The target is a Roadblock/LAMTOR2 domain-containing protein from Archaea, and the binder is a nanobody, a single antibody domain with binding loops called CDR1, CDR2 and CDR3.

Target sequence: MWVTIAQQKLRSLMEDVMIGCGRWIEAIIIVSKDGSPMAYSANIDLEPDYVAAATSSIAGVTSSVLELLDSRGFDGIDIRLKEDRYLLLRSYESHYVVALTKPTPQLRFVNLALDACLSSGNEDV

Starting nanobody sequence: ELQLVESGGGLVQAGGSLTVSCAASGDTIGIPVMGWSRQAPGKERELVAEIVGTNITDYADTVKGRFTISRDNAKNTLYLQMNSLKPEDTAMYYCAANYYRDDIRYDHWGQGTQVTVSG

Computed backbone of the complex, before any changes:
């Protein structure tokens, strides 16, 4: 089975994210905008195909609401959960990155990990 | 207990280069985040560069393109390569780590190494 250099880089990046931020991240997944999972790492059991489809639905509904409010596009969605946890979605060009945090995360470092995932998923500057 | 010791500071001419190092000792397995901060006379301490894991880096705007943070996990050493140095880079440079606390950004600090840029 052949994997692309880009897919190998994404898997290596996911592992490095959990080495650095695993104390604050329960799960992180990169999703193509066509609804397919590209890479993920998690401390929980998840179904990447279902998470990817749900991410696309959240993004689609968000876009629809923004259109109704005469706004266009979004860079991210931050959902504050109970117990000071977050669901963080970032959007750029061809994909989304979604992270579920543990309680009281170091958001500075989590956001650096999200930005790295966005840069690696998009080959443009 | 995790200890951080900086070295490699000194006097350098403007336009020159210098590498400062931070040796980690003690309980060094799996340090999640490390970084460099600096403090110039009469100014507040500022973040210069951070590294999450081994390859996820971020830099202050004032040093982007000139400074490079890296780490060697086999040697438990953090580096800051500083190029195109300017007099305003003169500061005490501190190594920092987040090792185990979740309620503070950095829970371990070194004593610092002085970098002085003349000219």
């Amino acid at each position: 089975m052949w994997v692309t250099i880009a897919q190998q880089k994404l898997r290596s990046l996911m592992e490095d994210v959990m080495i650095g931020c695993g104390r604050w991240i329960e799960a992180i997944i990169i999703v193509s905008k066509d609804g397919s999972p590209m890479a993920y790492s998690a401390n929980i059991d998840l179904e990447p195909d279902y998470v990817a489809a749900a991410t696309s639905s959240i993004a689609g509904v968000t876009s629809s609401v923004l259109e109704l409010l005469d706004s266009r596009g979004f860079d991210g969605i931050d959902i504050r959960l109970k117990e000071d946890r977050y669901l963080l979605l970032r959007s750029y060009e061809s994909h989304y990155v979604v992270a579920l945090t543990k309680p009281t995360p170091q958001l500075r470092f989590v956001n650096l990990a999200l930005d790295a995932c966005l840069s690696s998923g998009n080959e443009d500057v | 207990e995790l200890q951080l010791v900086e070295s490699g500071g000194g006097l350098v001419q403007a336009g020159g280069s210098l590498t400062v190092s931070c040796a980690a000792s003690g309980d060094t397995i799996g340090i999640p985040v490390m970084g460099w901060s600096r403090q110039a006379p009469g100014k507040e301490r500022e973040l210069v560069a951070e590294i999450v894991g081994t390859n996820i880096t971020d830099y202050a705007d004032t040093v982007k393109g000139r400074f490079t943070i890296s780490r060697d996990n086999a040697k438990n050493t953090l580096y800051l390569q500083m190029n195109s140095l300017k007099p305003e880079d003169t500061a005490m440079y501190y190594c920092a780590a987040n090792y185990y606390r979740d309620d503070i950004r950095y829970d371990h600090w070194g004593q610092g190494t002085q970098v002085t840029v003349s000219g």

Residues are numbered sequentially along each chain, not by an antibody scheme. The target's site is mostly helical, with hydrophobic residues such as Leu13, Val17, Phe109, Leu112 and Ala116 alongside Asp16, Gly20 and Arg108. Its loop residues include Arg23, Trp24 and Gln106.

All structures and changes in binding here come from computation, not experiment. Each step tests a mutation against the parent sequence, the best design up to that point.

## Step 1: V33W

Problem: What happens when V33W puts a tryptophan into CDR1?

Solution: Predicted affinity falls sharply. In the parent sequence, Val33 rests against the target's Trp24 and Phe109, but with tryptophan the model finds no reliable binding arrangement. The double ring probably needs more room than these neighbours leave.

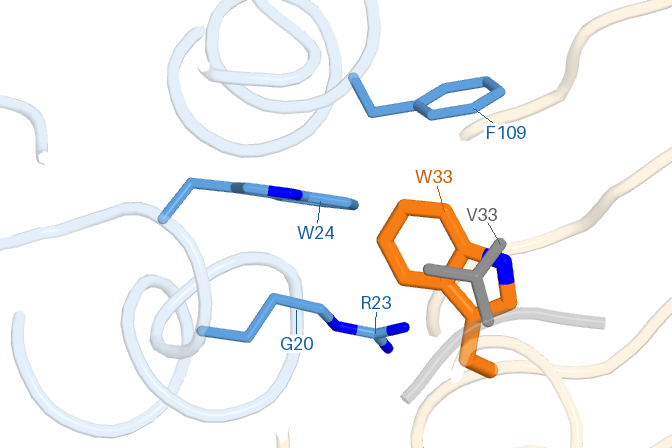
V33W is shown with the old side chain in gray, the new one in orange, and target residues Gly20, Arg23, Trp24 and Phe109 in blue. The close-ups each come from a single predicted structure, whose polar contacts are dashed; a bond that most other predictions lack is treated as absent in the text.

## Step 2: I104Y

Problem: How does the nanobody fare with I104Y in CDR3?

Solution: It ranks far worse. Ile104 makes a backbone hydrogen bond with the target's Gln106, and the variant cannot be placed with confidence. Tyrosine could in principle keep such a bond, so this contact does not explain the loss.

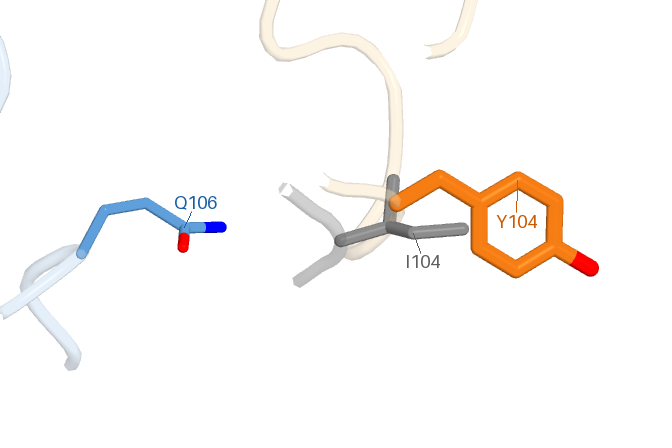
I104Y appears beside the target's Gln106.

## Step 3: N55R

Problem: N55R brings a long, positive side chain into CDR2. Does it help or hurt?

Solution: Predicted affinity falls. Asn55 has a backbone hydrogen bond with the target's Asp16. Arginine might seem a natural partner for that acid, yet the modelled complex becomes uncertain. Its length may be a poor fit at such close range.

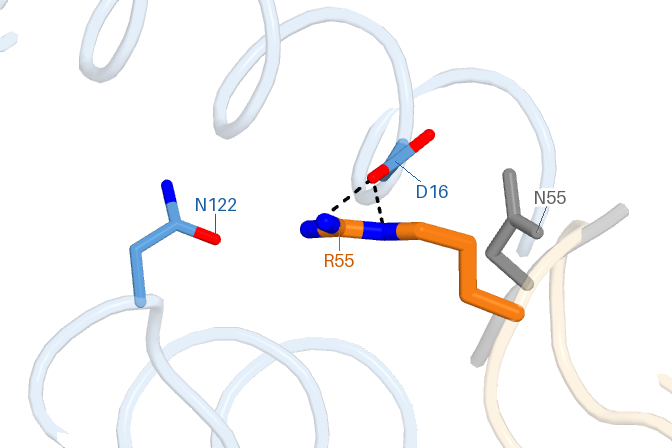
N55R is drawn with target residues Asp16 and Asn122.

## Step 4: V33M

Problem: Methionine is slimmer and more flexible than tryptophan. How does V33M do in CDR1?

Solution: By the model, this variant is much less likely to bind. Valine's fit against the target's Trp24 and Phe109 gives way to an unreliable prediction of the complex. Flexibility apparently cannot make up for extra length here.

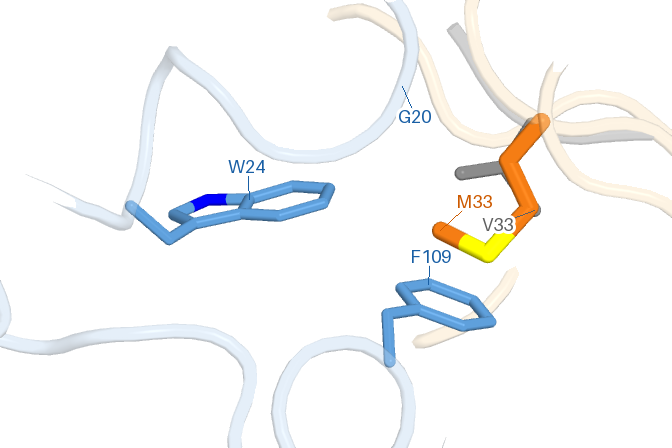
V33M is overlaid on the parent's pose, near target residues Gly20, Trp24 and Phe109.

## Step 5: V33I

Problem: V33I keeps valine's branched shape and adds one carbon. What follows?

Solution: The ranking is essentially unchanged, and the parent sequence stays. Like valine, Ile33 touches the target's Trp24 and Phe109. Elsewhere, the binder's Asp102 gains packing against Trp24, while its Val52 loses contact with Phe109 and its Thr54 loses a hydrogen bond to the target's Asp16. These shifts may roughly cancel.

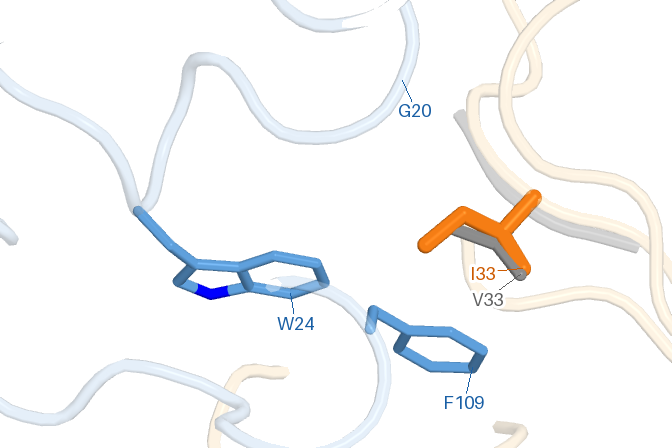
V33I is shown among the target's Gly20, Trp24 and Phe109.

## Step 6: V52N

Problem: What is the effect of V52N, a polar substitution of similar size in CDR2?

Solution: There is a large fall in predicted affinity. Val52 lies against the target's Gly20 and Phe109, whereas the variant has no dependable placement. Burying an amide there probably takes away its hydrogen bonds to water without supplying replacements.

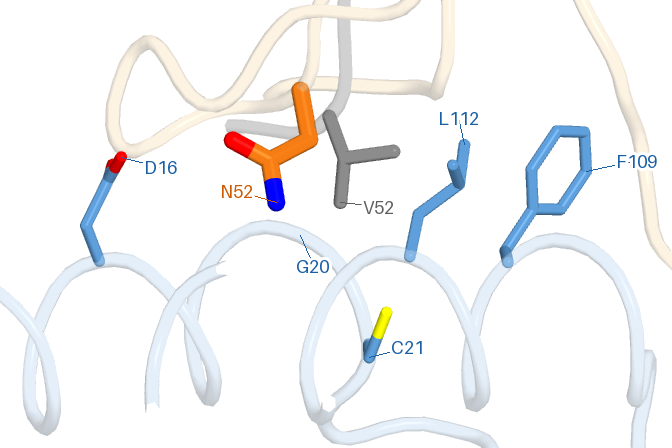
V52N is laid onto the parent's pose, with target residues Asp16, Gly20, Cys21, Phe109 and Leu112.

## Step 7: N98Y

Problem: N98Y trades a small amide in CDR3 for an aromatic ring. Where does it rank?

Solution: It ranks far below the parent sequence. Asn98 hydrogen bonds to the target's Arg23 and leans on Trp24. With tyrosine, no convincing complex emerges, perhaps because the ring is too bulky and holds its hydroxyl too far out to replace the amide.

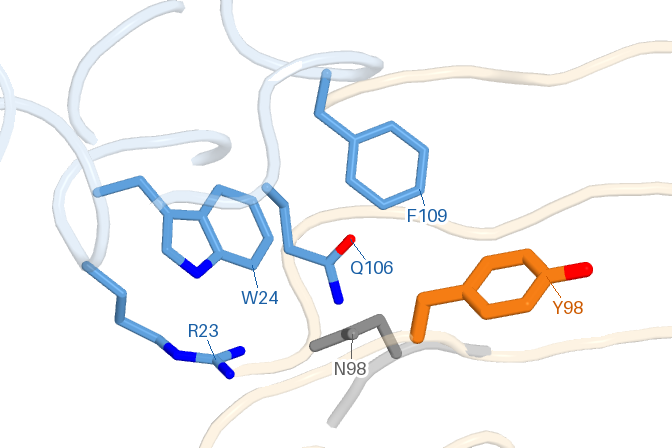
N98Y is superimposed on the parent's pose beside the target's Arg23, Trp24, Gln106 and Phe109.

## Step 8: I56N

Problem: How does the design respond when I56N makes a hydrophobic CDR2 position polar?

Solution: Predicted affinity drops steeply. Ile56 covers the target's Leu13, Val17, Leu112 and Ala116, and the model cannot settle on a position for the variant. This nonpolar patch likely offers little to a shorter side chain that needs hydrogen bonding partners.

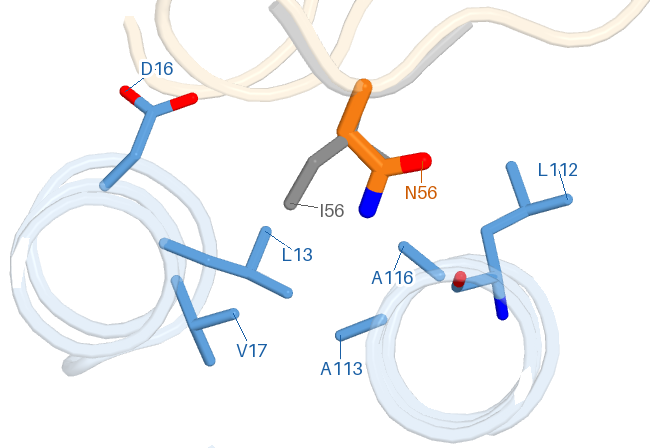
I56N is set on the parent's pose among target residues Leu13, Asp16, Val17, Leu112, Ala113 and Ala116.

## Step 9: V52Y

Problem: What does an aromatic side chain do in CDR2, through V52Y?

Solution: The variant ranks much worse. Valine's contacts with the target's Gly20 and Phe109 have no trustworthy counterpart in the new prediction. Glycine lets a partner approach a helix closely, so a large ring may force the surfaces apart. Together with V52N, this suggests a need for something both compact and nonpolar.

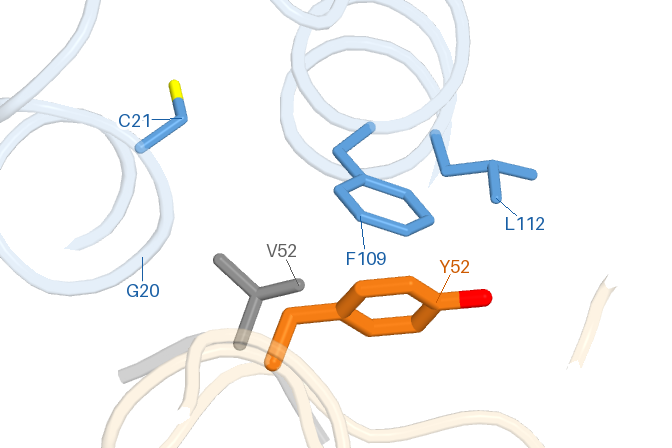
V52Y is pictured with the target's Gly20, Cys21, Phe109 and Leu112.

## Step 10: N55S

Problem: N55S places a short, hydroxyl-bearing side chain in CDR2. Which way does the prediction move?

Solution: Predicted affinity rises, and N55S joins the parent sequence. Ser55 keeps the backbone hydrogen bond with the target's Asp16 and adds a side-chain hydrogen bond to it. Given the result with arginine, a short donor in the right place seems to matter more here than an opposite charge.

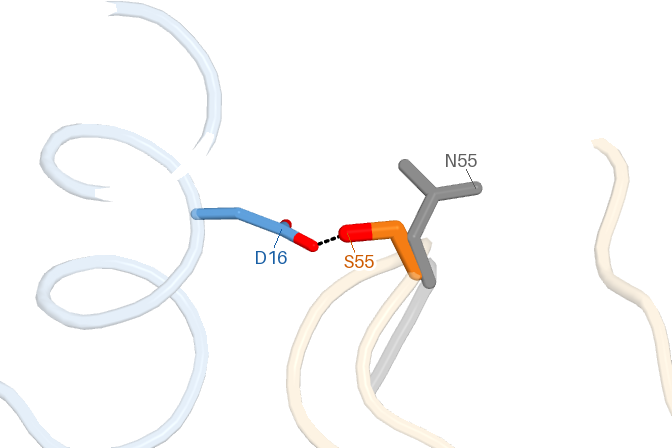
N55S is shown next to the target's Asp16.

## Step 11: D102L

Problem: What comes of removing a negative charge from CDR3 with D102L?

Solution: The model makes binding far less likely. In the parent sequence, Asp102 forms a salt bridge with the target's Arg23, a hydrogen bond with Trp24 and a backbone hydrogen bond with Gln106. The variant's placement is uncertain, plausibly because leucine's side chain can neither pair with a charge nor accept a hydrogen bond.

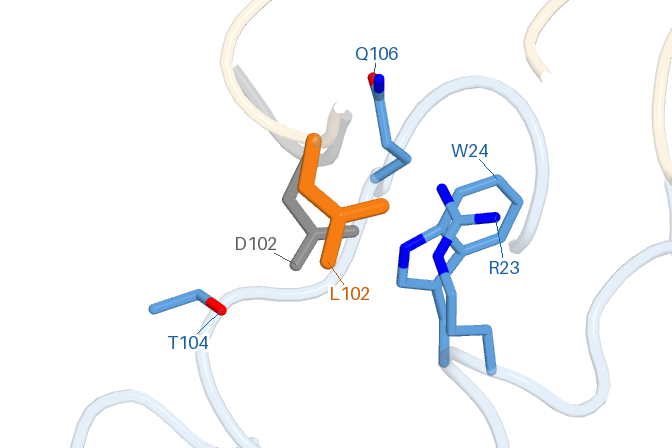
D102L is overlaid on the parent's pose with target residues Arg23, Trp24, Thr104 and Gln106.

## Step 12: R105P

Problem: R105P replaces a flexible, charged CDR3 residue with rigid proline. How does it compare?

Solution: It ranks better and is carried forward. Arg105 lies against the target's Arg108 and Phe109, bringing positive charges close together. Pro105 keeps the Phe109 contact, and the binder's Glu50 gains packing against the target's Leu112. Relief of repulsion is a likely reason, and proline may also steady the loop.

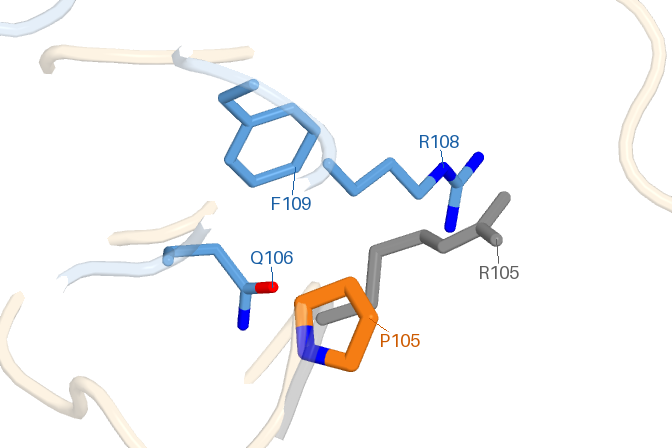
R105P appears with the target's Gln106, Arg108 and Phe109.

## Step 13: V33A

Problem: What if V33A trims this CDR1 side chain to a methyl group?

Solution: Predicted affinity rises, so the parent sequence takes on V33A. Valine touches the target's Trp24 and Phe109, while alanine touches only Phe109. The contacts alone do not explain the gain. Since tryptophan and methionine fare badly and isoleucine is neutral, the space may be tight, with alanine letting its neighbours settle more comfortably.

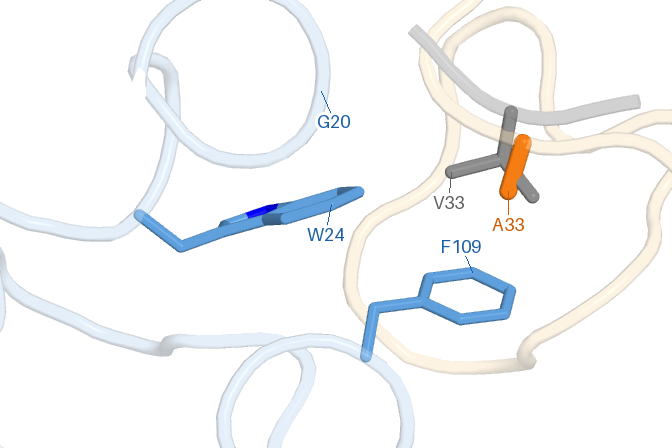
V33A is drawn near target residues Gly20, Trp24 and Phe109.

## Step 14: P32K

Problem: How does P32K, exchanging proline for lysine in CDR1, affect the design?

Solution: The ranking worsens greatly. Pro32 rests on the target's Trp24 in the current parent sequence, and the lysine variant yields no reliable complex. Losing proline may loosen the loop, and a positive charge may be unwelcome near the target's Arg23.

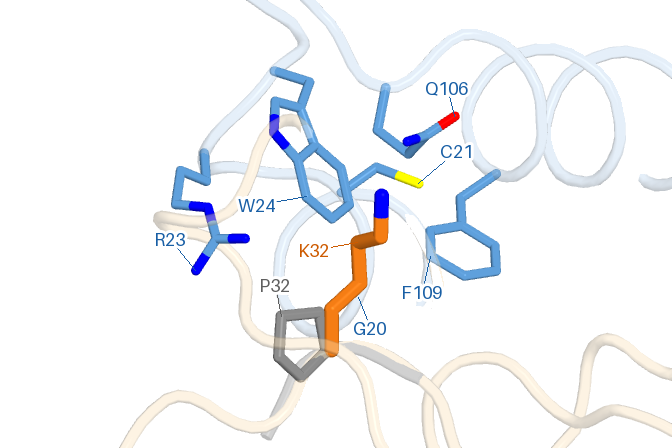
P32K is laid onto the parent's pose beside the target's Gly20, Cys21, Arg23, Trp24, Gln106 and Phe109.

## Step 15: I56Y

Problem: I56Y gives CDR2 a broad aromatic side chain. What is the result?

Solution: Predicted affinity falls a long way, and isoleucine stays. Ile56 now nestles among the target's Leu13, Val17, Leu112, Ala113 and Ala116, whereas the tyrosine variant cannot be positioned reliably. Taken with I56N, this suggests that the patch selects for shape as well as nonpolar character.

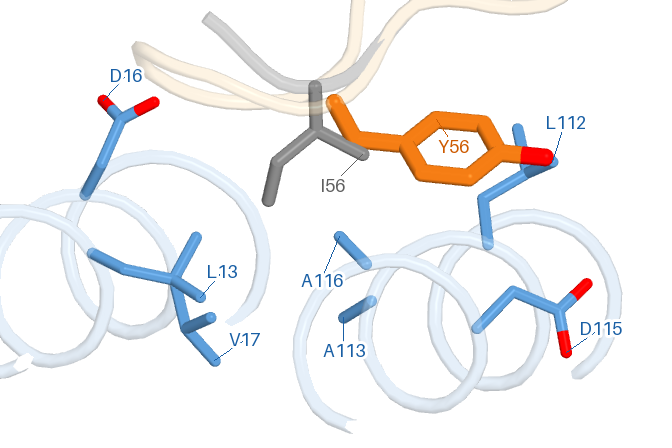
I56Y is superimposed on the parent's pose, with target residues including Leu13, Val17, Leu112, Ala113 and Ala116.

## What the predictions favor

The best design in the series carries V33A, N55S and R105P. It ranks far better than the start, and its interface is predicted with moderate confidence.

Final nanobody sequence: ELQLVESGGGLVQAGGSLTVSCAASGDTIGIPAMGWSRQAPGKERELVAEIVGTSITDYADTVKGRFTISRDNAKNTLYLQMNSLKPEDTAMYYCAANYYRDDIPYDHWGQGTQVTVSG

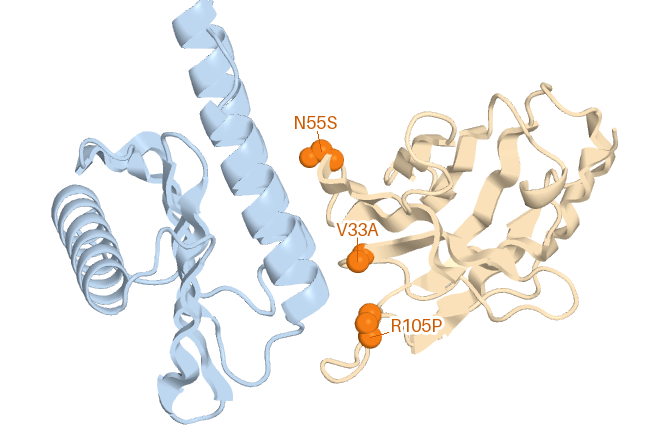
The whole final complex is shown with the target in pale blue, the binder in pale orange, and the side chains changed by V33A, N55S and R105P as orange spheres.

Against the target's helices, the predictions favor aliphatic side chains of modest size: the binder's Ile56 in the patch around Leu13, Val17 and Leu112, and its Val52 over Gly20 and Phe109. Compact residues suit the target's aromatic rings, with the binder's Pro32 on Trp24 and its Ala33 and Pro105 on Phe109.

Around this core, they favor well-placed polar groups. The binder's Thr54 and Ser55 hydrogen bond to the target's Asp16, its Asn98 and Asp102 engage Arg23 and Trp24, and its Glu50 pairs with Arg108.

By the model, a binder should avoid long or aromatic side chains at position 33, tyrosine at 52, 56, 98 or 104, a polar amide at 52 or 56, and a hydrophobic replacement for the acid at 102. Long, positive side chains are also disfavored at 32, 55 and 105, where proline, serine and proline, respectively, rank better.